Designing a minibinder against Mini-ribonuclease 3

The target was Mini-ribonuclease 3 from a Clostridia bacterium.

Target sequence: MENKEINSLSPLVWAYLGDAVFELMVRAHLVRQGWQKLEDLHRQTTALVNAGAQADLLQSLHGFLSVDEEDLVRRGRNMKSQVPKNISMGEYRLSTGFEALLGYLYLSGKQERLAEIFAYLLEVRGHEK

Starting binder sequence: MSELERRFWALLRRYFRLSRELDVNDPEQMRRIRAVARELEAVLEEMERSGDPRYSTLADVAFFAFALRAIDVWLKRNR

Predicted starting complex, target first:
């Protein structure tokens, strides 16, 4: 898609795609970890793709994102939406900003940048227990 | 950045360039992108043999890239 077309979409549409992009990253990671039972893979996936986990990952990207990428995050965070029960407004908006970033990068064909972000997140996670 | 890591990212950039305009019905284009994938795997094998600390991270990244490409191929074939 051309940048004009992508920019005409709601940031919530970017986040819609970003949800799938991030799930692919997580599932690729988990399959490589050698989980043998499908139920374990599903449980671990859910633990990593939830709004709180995504909000934490977005915070770890501080200083790694470009100014333009931070703007994409902010535009996703600023969208009005109903917050699901048992999720803080702040976490939900952060998770929407994170997904909007990934979705925009996917739509604009920035697959190398997506790979760089994935590598960075894996390194940060590897330094935490 | 290590020399192996620089080579990995250069090959991955080429992989994504070929992927963007790929005609899945063109055997020559499919052969070219598969050749780049084989080069990526060879770099990863060298990283593993040498004990390069980046191996696990870059292997995860490559697996993600290959999965993303496989989905694109499937979607194009089911046109």

All the structures and binding effects described here were predicted by computer, and none was measured.

1. R20N and V61R were made in the starting binder, the first working design. R20 had only grazed the target's G109, while V61 on helix 3 had rested against the target's A115 and A119. With both in place, the binder appeared to underperform the working design badly. No reliable complex emerged. A long, charged arginine probably fits poorly against two alanines, although R20N may have contributed.

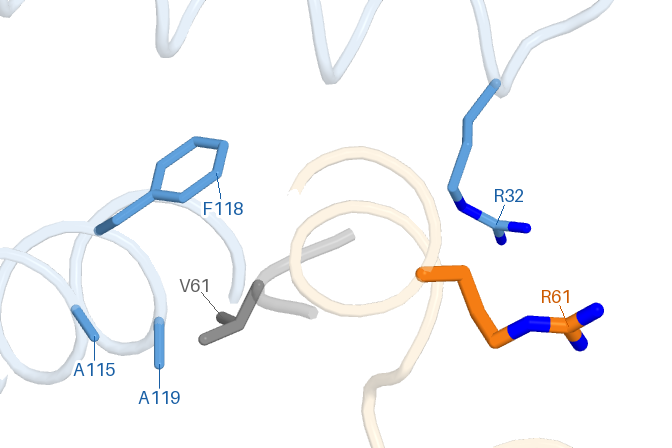
V61R overlaid on the earlier pose near target R32, A115, F118 and A119, with the old side chain gray, the new one orange and target residues blue. Each close-up shows one of several predicted models, with close polar atoms joined by dashes; only those that persist from model to model count as bonds in the text.

2. F16N, S19W and F64W came next. F16 on helix 1 had lain against the target's Q111 and E112, S19 had brushed Q111, and F64 had nestled among the target's L24, M25 and F118. Carrying these mutations, the binder was predicted to attach far less firmly. Its position became uncertain. Tryptophan may have crowded the hydrophobic site around F64, and asparagine offered much less packing surface than F16.

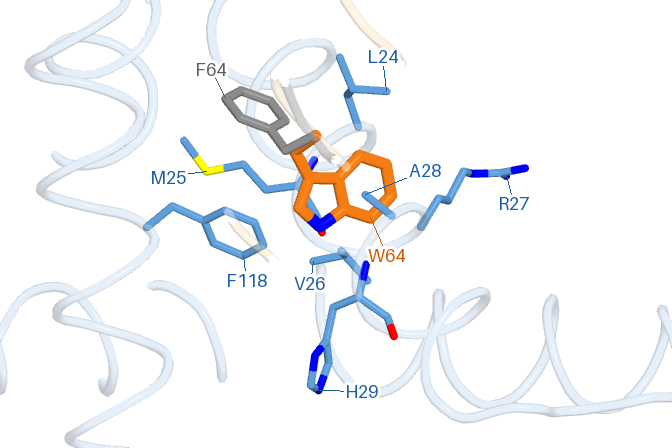
F64W overlaid on the earlier pose, with target L24, M25, A28 and F118.

3. D60E was paired with F64I. D60 had hydrogen-bonded to the target's H29, formed a salt bridge with R32 and packed against R32 and L122, while F64 occupied the neighboring hydrophobic site. With these changes, predicted binding was much poorer. The binder could not be placed with confidence. Glutamate keeps the charge but extends it by a carbon, and isoleucine lacks the ring's reach, so either could have spoiled the fit.

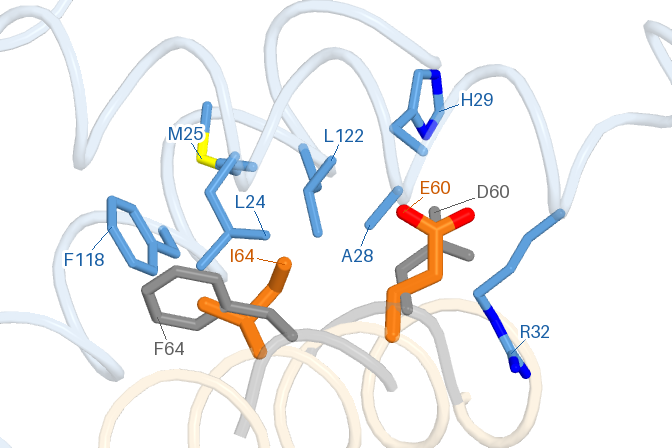
D60E and F64I, with target L24, M25, H29, R32 and F118.

4. R13T and F63Q replaced an arginine salt-bridged to the target's E112 and a ring lying across the target's A28, V31 and R32. This binder was predicted to hold the target far more loosely. There was no dependable pose to inspect. Losing the arginine's reach and putting a polar amide on a largely nonpolar patch were both plausible costs.

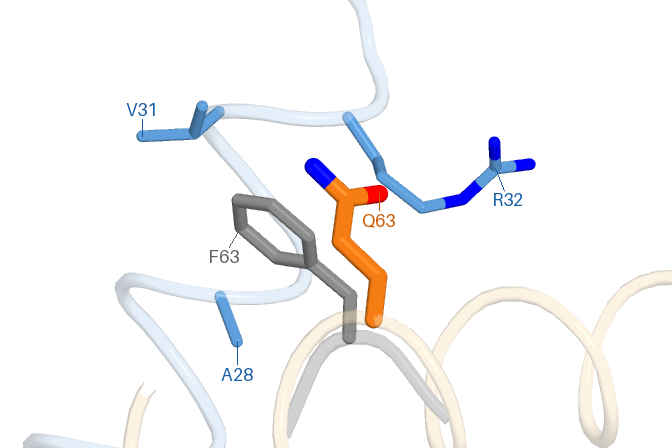
F63Q overlaid on the earlier pose, with target A28, V31 and R32.

5. F16N returned with V61E, changing the residues that had met the target's Q111 and E112 and its A115 and A119, respectively. The likely effect was much weaker binding. Again the modelled binder found no settled position. Designs with either charge at position 61 had now fared badly, suggesting that the alanine surface needs a nonpolar partner, though neither substitution was tested alone.

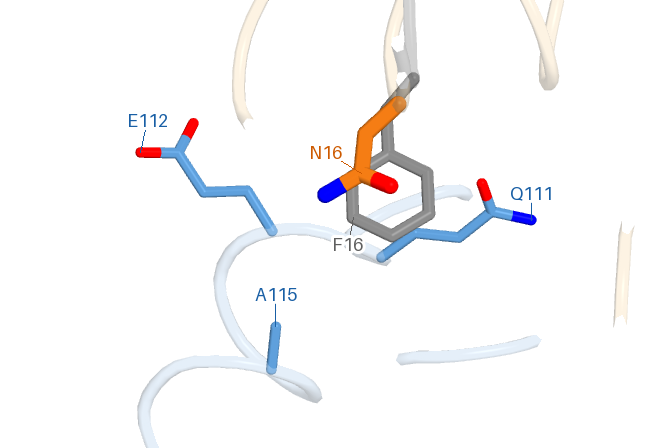
F16N overlaid on the earlier pose, with target Q111, E112 and A115.

6. F63L and D72N both lay on helix 3. F63 had covered the target's A28, V31 and R32, and D72 had skimmed Y106 and Q111. The variant was predicted to bind more strongly and became the working design. L63 kept the contacts with A28 and R32, and N72 hydrogen-bonded to Y106. The binder's F64 also reached the target's L114, while D60 stopped packing against the target's R32. The new hydrogen bond or a better-seated helix could have explained the gain.

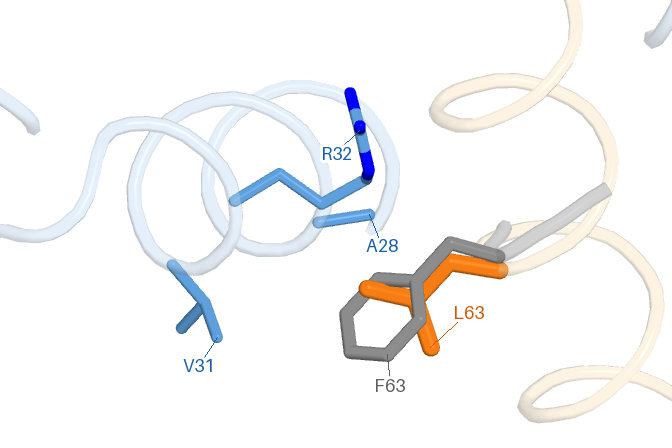
F63L, with target A28, V31 and R32.

7. R13N and L63M altered the arginine paired with the target's E112 and the leucine against its A28 and R32. With them, the modelled binder appeared to fall far short of the working design. No trustworthy pose was obtained. Methionine is a fairly conservative replacement, which cast some suspicion on shortening R13, but its own flexibility may also have mattered.

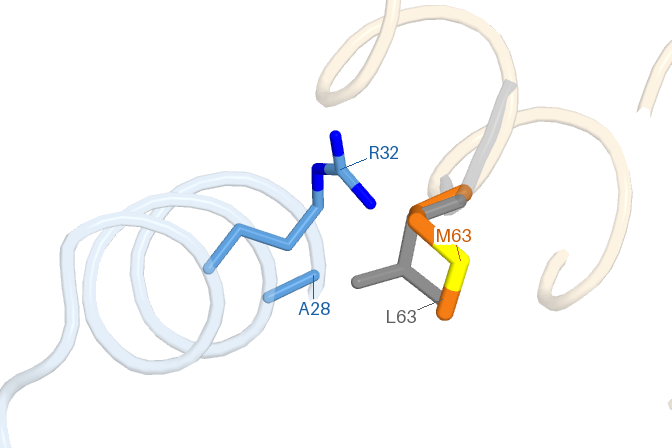
L63M, with target A28 and R32.

8. V61K was combined with L68A. In the working design, V61 touched the target's A115, F118 and A119, and L68 touched L24, Y106 and Q111. The binder carrying both was expected to attach much less firmly. Its docking was unresolved. Lysine, like arginine and glutamate before it, presumably brought charge into a nonpolar site, while alanine would have left a gap where leucine had been.

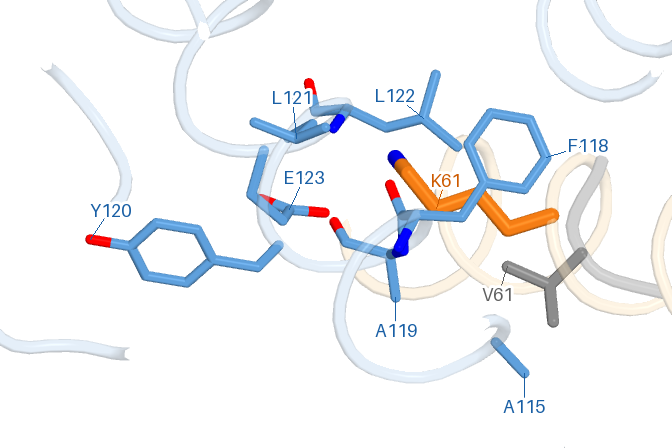
V61K overlaid on the earlier pose, with target A115, F118, A119 and L122.

9. N25G, in a binder loop, and R34E, on helix 2, changed residues with no lasting target contact. Predicted binding was better, and both were carried into the working design. Neither new residue engaged the target. Elsewhere, the binder's R20 gained packing and a hydrogen bond with the target's Q111, while R13 lost its salt bridge to the target's E112. Glycine may have eased the turn between helices, but the contacts gave no direct explanation.

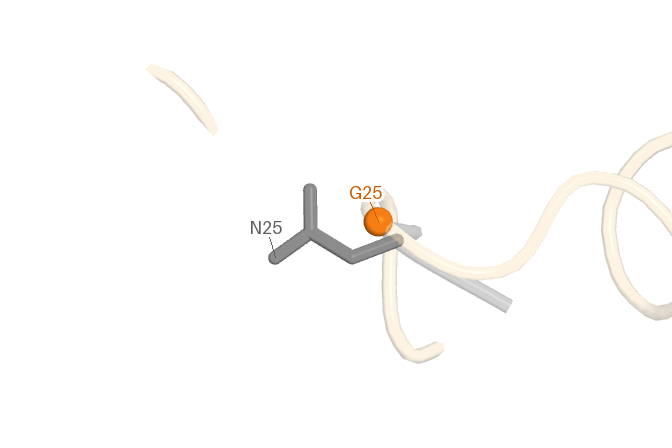
N25G, with no target residue close enough to be drawn.

10. F16Y and L75W enlarged a ring resting on the target's Q111 and E112 and a leucine just reaching its Y106. The resulting binder was predicted to hold the target more loosely. Y16 kept the same partners, W75 made no steady contact, and the binder's R20 lost its hold on Q111. The added hydroxyl may have disturbed the neighboring R20, although the tryptophan could not be excluded.

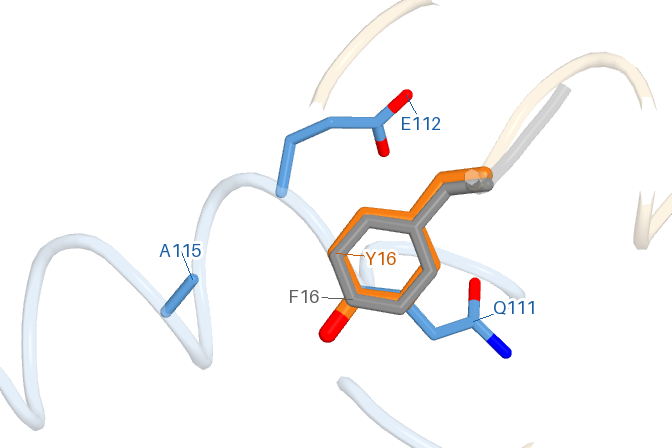
F16Y, with target Q111, E112 and A115.

11. R54H and I71A lay toward opposite ends of helix 3. R54 had packed against the target's E123 and formed a salt bridge with it, and I71 had lightly touched L24 and Y106. The computed effect was a large weakening of binding. H54 managed a hydrogen bond to E123 but no salt bridge, and A71 was out of contact. The binder's S56 and D60 gained contacts with the target's R32, while R20 let go of Q111. Histidine, shorter and mostly neutral, was probably a poor substitute opposite glutamate.

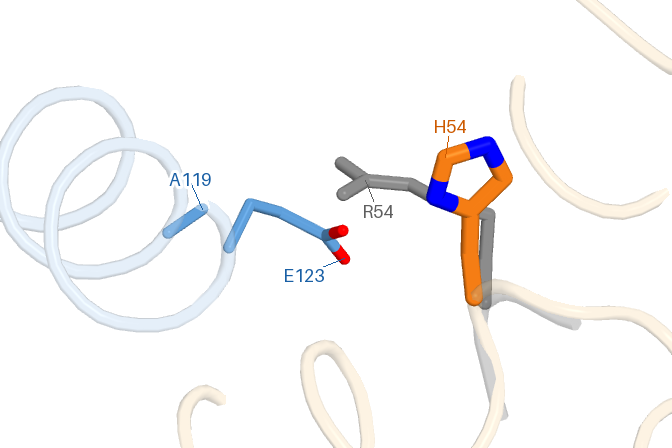
R54H, with target A119 and E123.

12. R54N, T57V and L63Y were made together. R54 had paired with the target's E123, T57 had hydrogen-bonded to E123 and packed against it, A119 and L122, and L63 had met A28 and R32. The variant was predicted to bind far less strongly than the working design. It had no convincing pose. Valine matches threonine's shape without its hydroxyl, so together with R54N it probably left E123 short of polar partners. Tyrosine also added bulk at position 63.

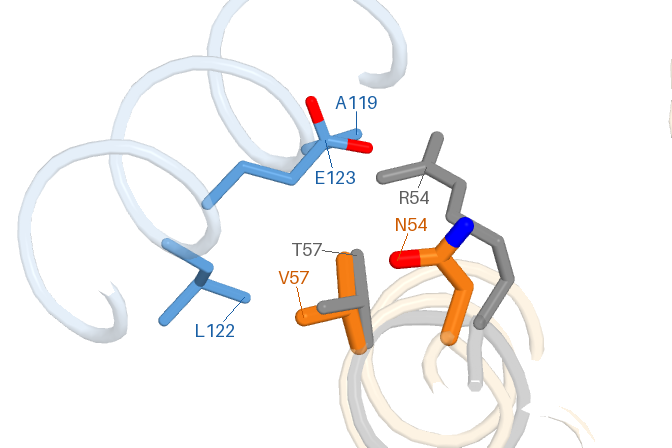
T57V and R54N, with target A119, L122 and E123.

13. R54I and F64L replaced the salt-bridge partner of the target's E123 and the ring among its L24, M25, L114 and F118. With these in place, the binder appeared in the prediction to trail the working design by a wide margin. I54 still touched E123 but could not pair with its charge, and L64 kept its neighbors except L114. The binder's S56 gained a hydrogen bond to the target's R32, while R20 lost Q111. Nonpolar contact alone seemed insufficient at 54, and leucine may have underfilled the site at 64.

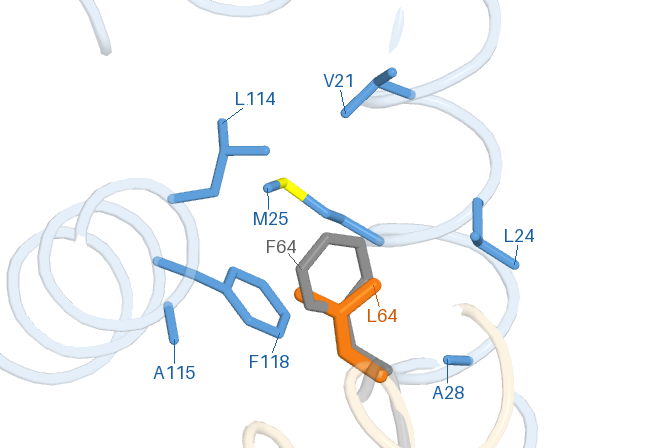
F64L, with target L24, M25, L114 and F118.

14. R54N was tried with L63I and L68F. The original residues had contacted, in order, the target's E123, its A28 and R32, and its L24, Y106 and Q111. Carrying all three, the binder was expected to attach far less firmly. No clear binding arrangement emerged. Besides the missing positive charge, the beta-branched isoleucine and larger phenylalanine may have sat awkwardly in spaces that suited leucine.

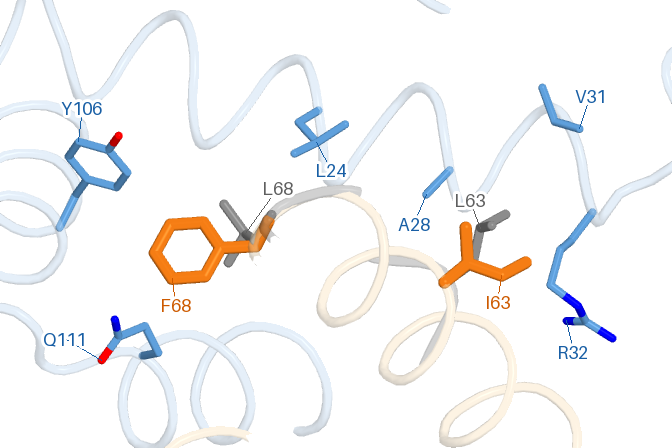
L68F and L63I, with target L24, A28, R32, Y106 and Q111.

15. S19N, L40I and R69V changed one residue on each binder helix, none in steady contact with the target. With these made, binding was predicted to be much better, and this became the working design. N19 just reached the target's Q111, while I40 and V69 stayed out of contact. The binder's R20 stopped packing against Q111 but kept its hydrogen bond. So little new contact could hardly explain the gain, which may have come from the binder's own packing.

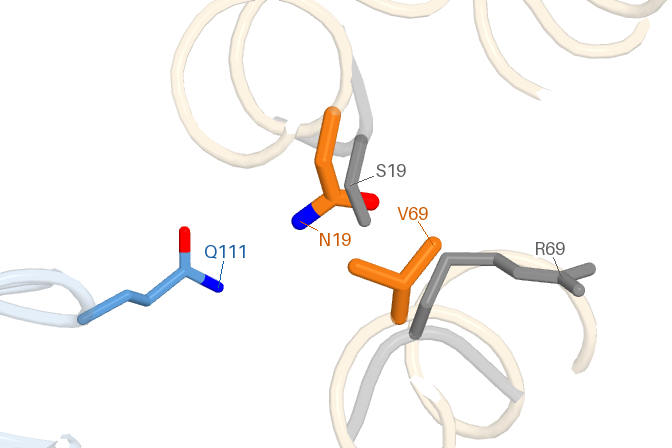
S19N and R69V, with target Q111.

16. N19S and L63F restored two starting residues, alongside L58E. N19 had grazed the target's Q111, L63 had rested on A28 and R32, and L58 had no steady target partner. This binder was predicted to grip the target much more loosely. The mutated positions kept their contact patterns, and the binder's F16 and D60 added packing against the target's A115 and R32, respectively. However, R20 lost its hydrogen bond to the target's Q111 and a salt bridge to E112, and R54 stopped packing against E123. The charge at 58 or the ring at 63 may have shifted the helices.

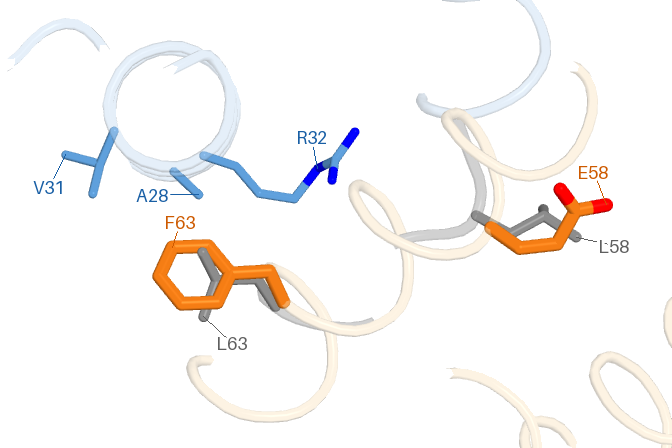
L63F and L58E, with target A28, V31 and R32.

17. R20N and F64I were combined. R20 had bonded to the target's Q111 and E112, and F64 had contacted V21, L24, M25, L114 and F118. The expected result was much weaker binding. N20 only brushed the target's G109 and Q111, and I64 retained just M25 and F118. The binder's R13 regained its salt bridge to E112, but V61 lost F118. Both replacements seemed too short to reach their predecessors' partners.

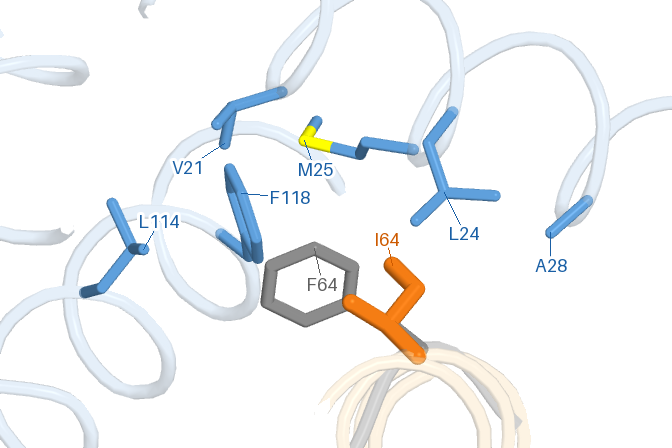
F64I, with target V21, L24, M25, L114 and F118.

18. W9F, S56T and D60E were introduced together. W9 had covered the target's A115, E116 and A119, and S56 had made a backbone hydrogen bond with R32. D60 had bonded to the target's H29 and R32 and packed against H29, F118 and L122. The variant was predicted to bind far less strongly. F9 scarcely reached A119, and T56 lost contact. E60 hydrogen-bonded to the target's H29 and Q33 and packed against R32, but lacked the salt bridge. The binder's L63 gained the target's V31, while R20, A59 and V61 each lost an interaction. The smaller ring and longer acid probably both fitted less well.

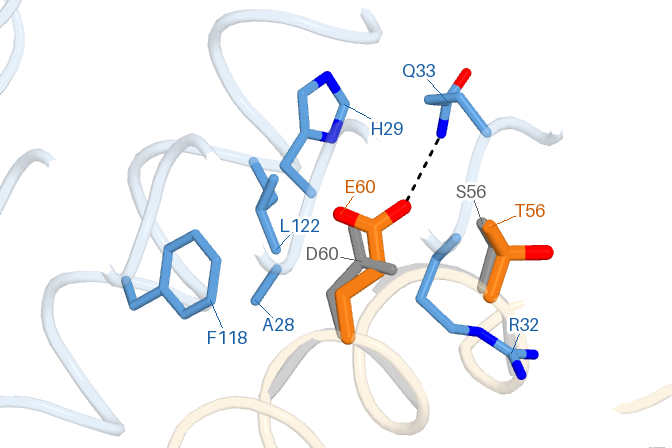
D60E and S56T, with target H29, R32, Q33, F118 and L122.

Design 15 was the best overall, with a confidently modelled interface and far better predicted binding than the start. It carried S19N, N25G, R34E, L40I, F63L, R69V and D72N.

Final binder sequence: MSELERRFWALLRRYFRLNRELDVGDPEQMRRIEAVAREIEAVLEEMERSGDPRYSTLADVALFAFALVAINVWLKRNR

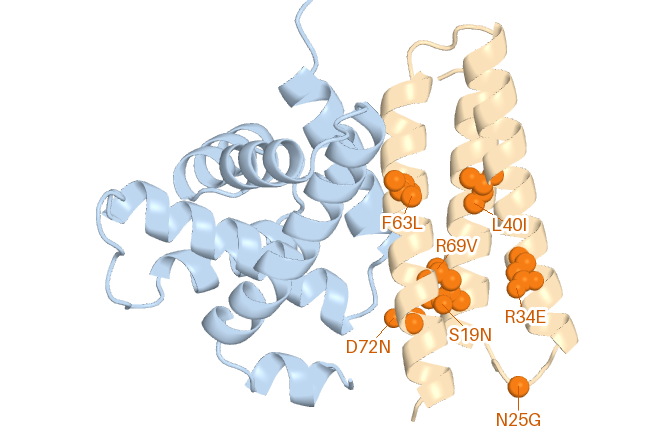
The final complex, with the target pale blue, the binder pale orange and side chains that differ from the start shown as orange spheres.

The predictions favored a nonpolar center on binder helix 3: phenylalanine at 64 among the target's V21, L24, M25, L114 and F118, valine at 61 against A115, F118 and A119, and leucines at 63, against A28 and R32, and at 68, against Y106. Around this center they favored a short acid, D60, for the target's H29 and R32, and an arginine and a hydroxyl, R54 and T57, for its E123. On helix 1, they favored a broad W9 over the target's A115, E116 and A119, with F16 and the long arginines R13 and R20 around its Q111 and E112.

The changes to avoid, by these predictions, were charge at binder position 61, a larger or smaller residue at 64, a longer acid at 60, and loss of the arginines at 13, 20 or 54. Every design combined mutations, so these preferences remain inferences. The predicted gains came from leaving those anchors intact while changing position 63 and residues at the rim of the interface or away from it.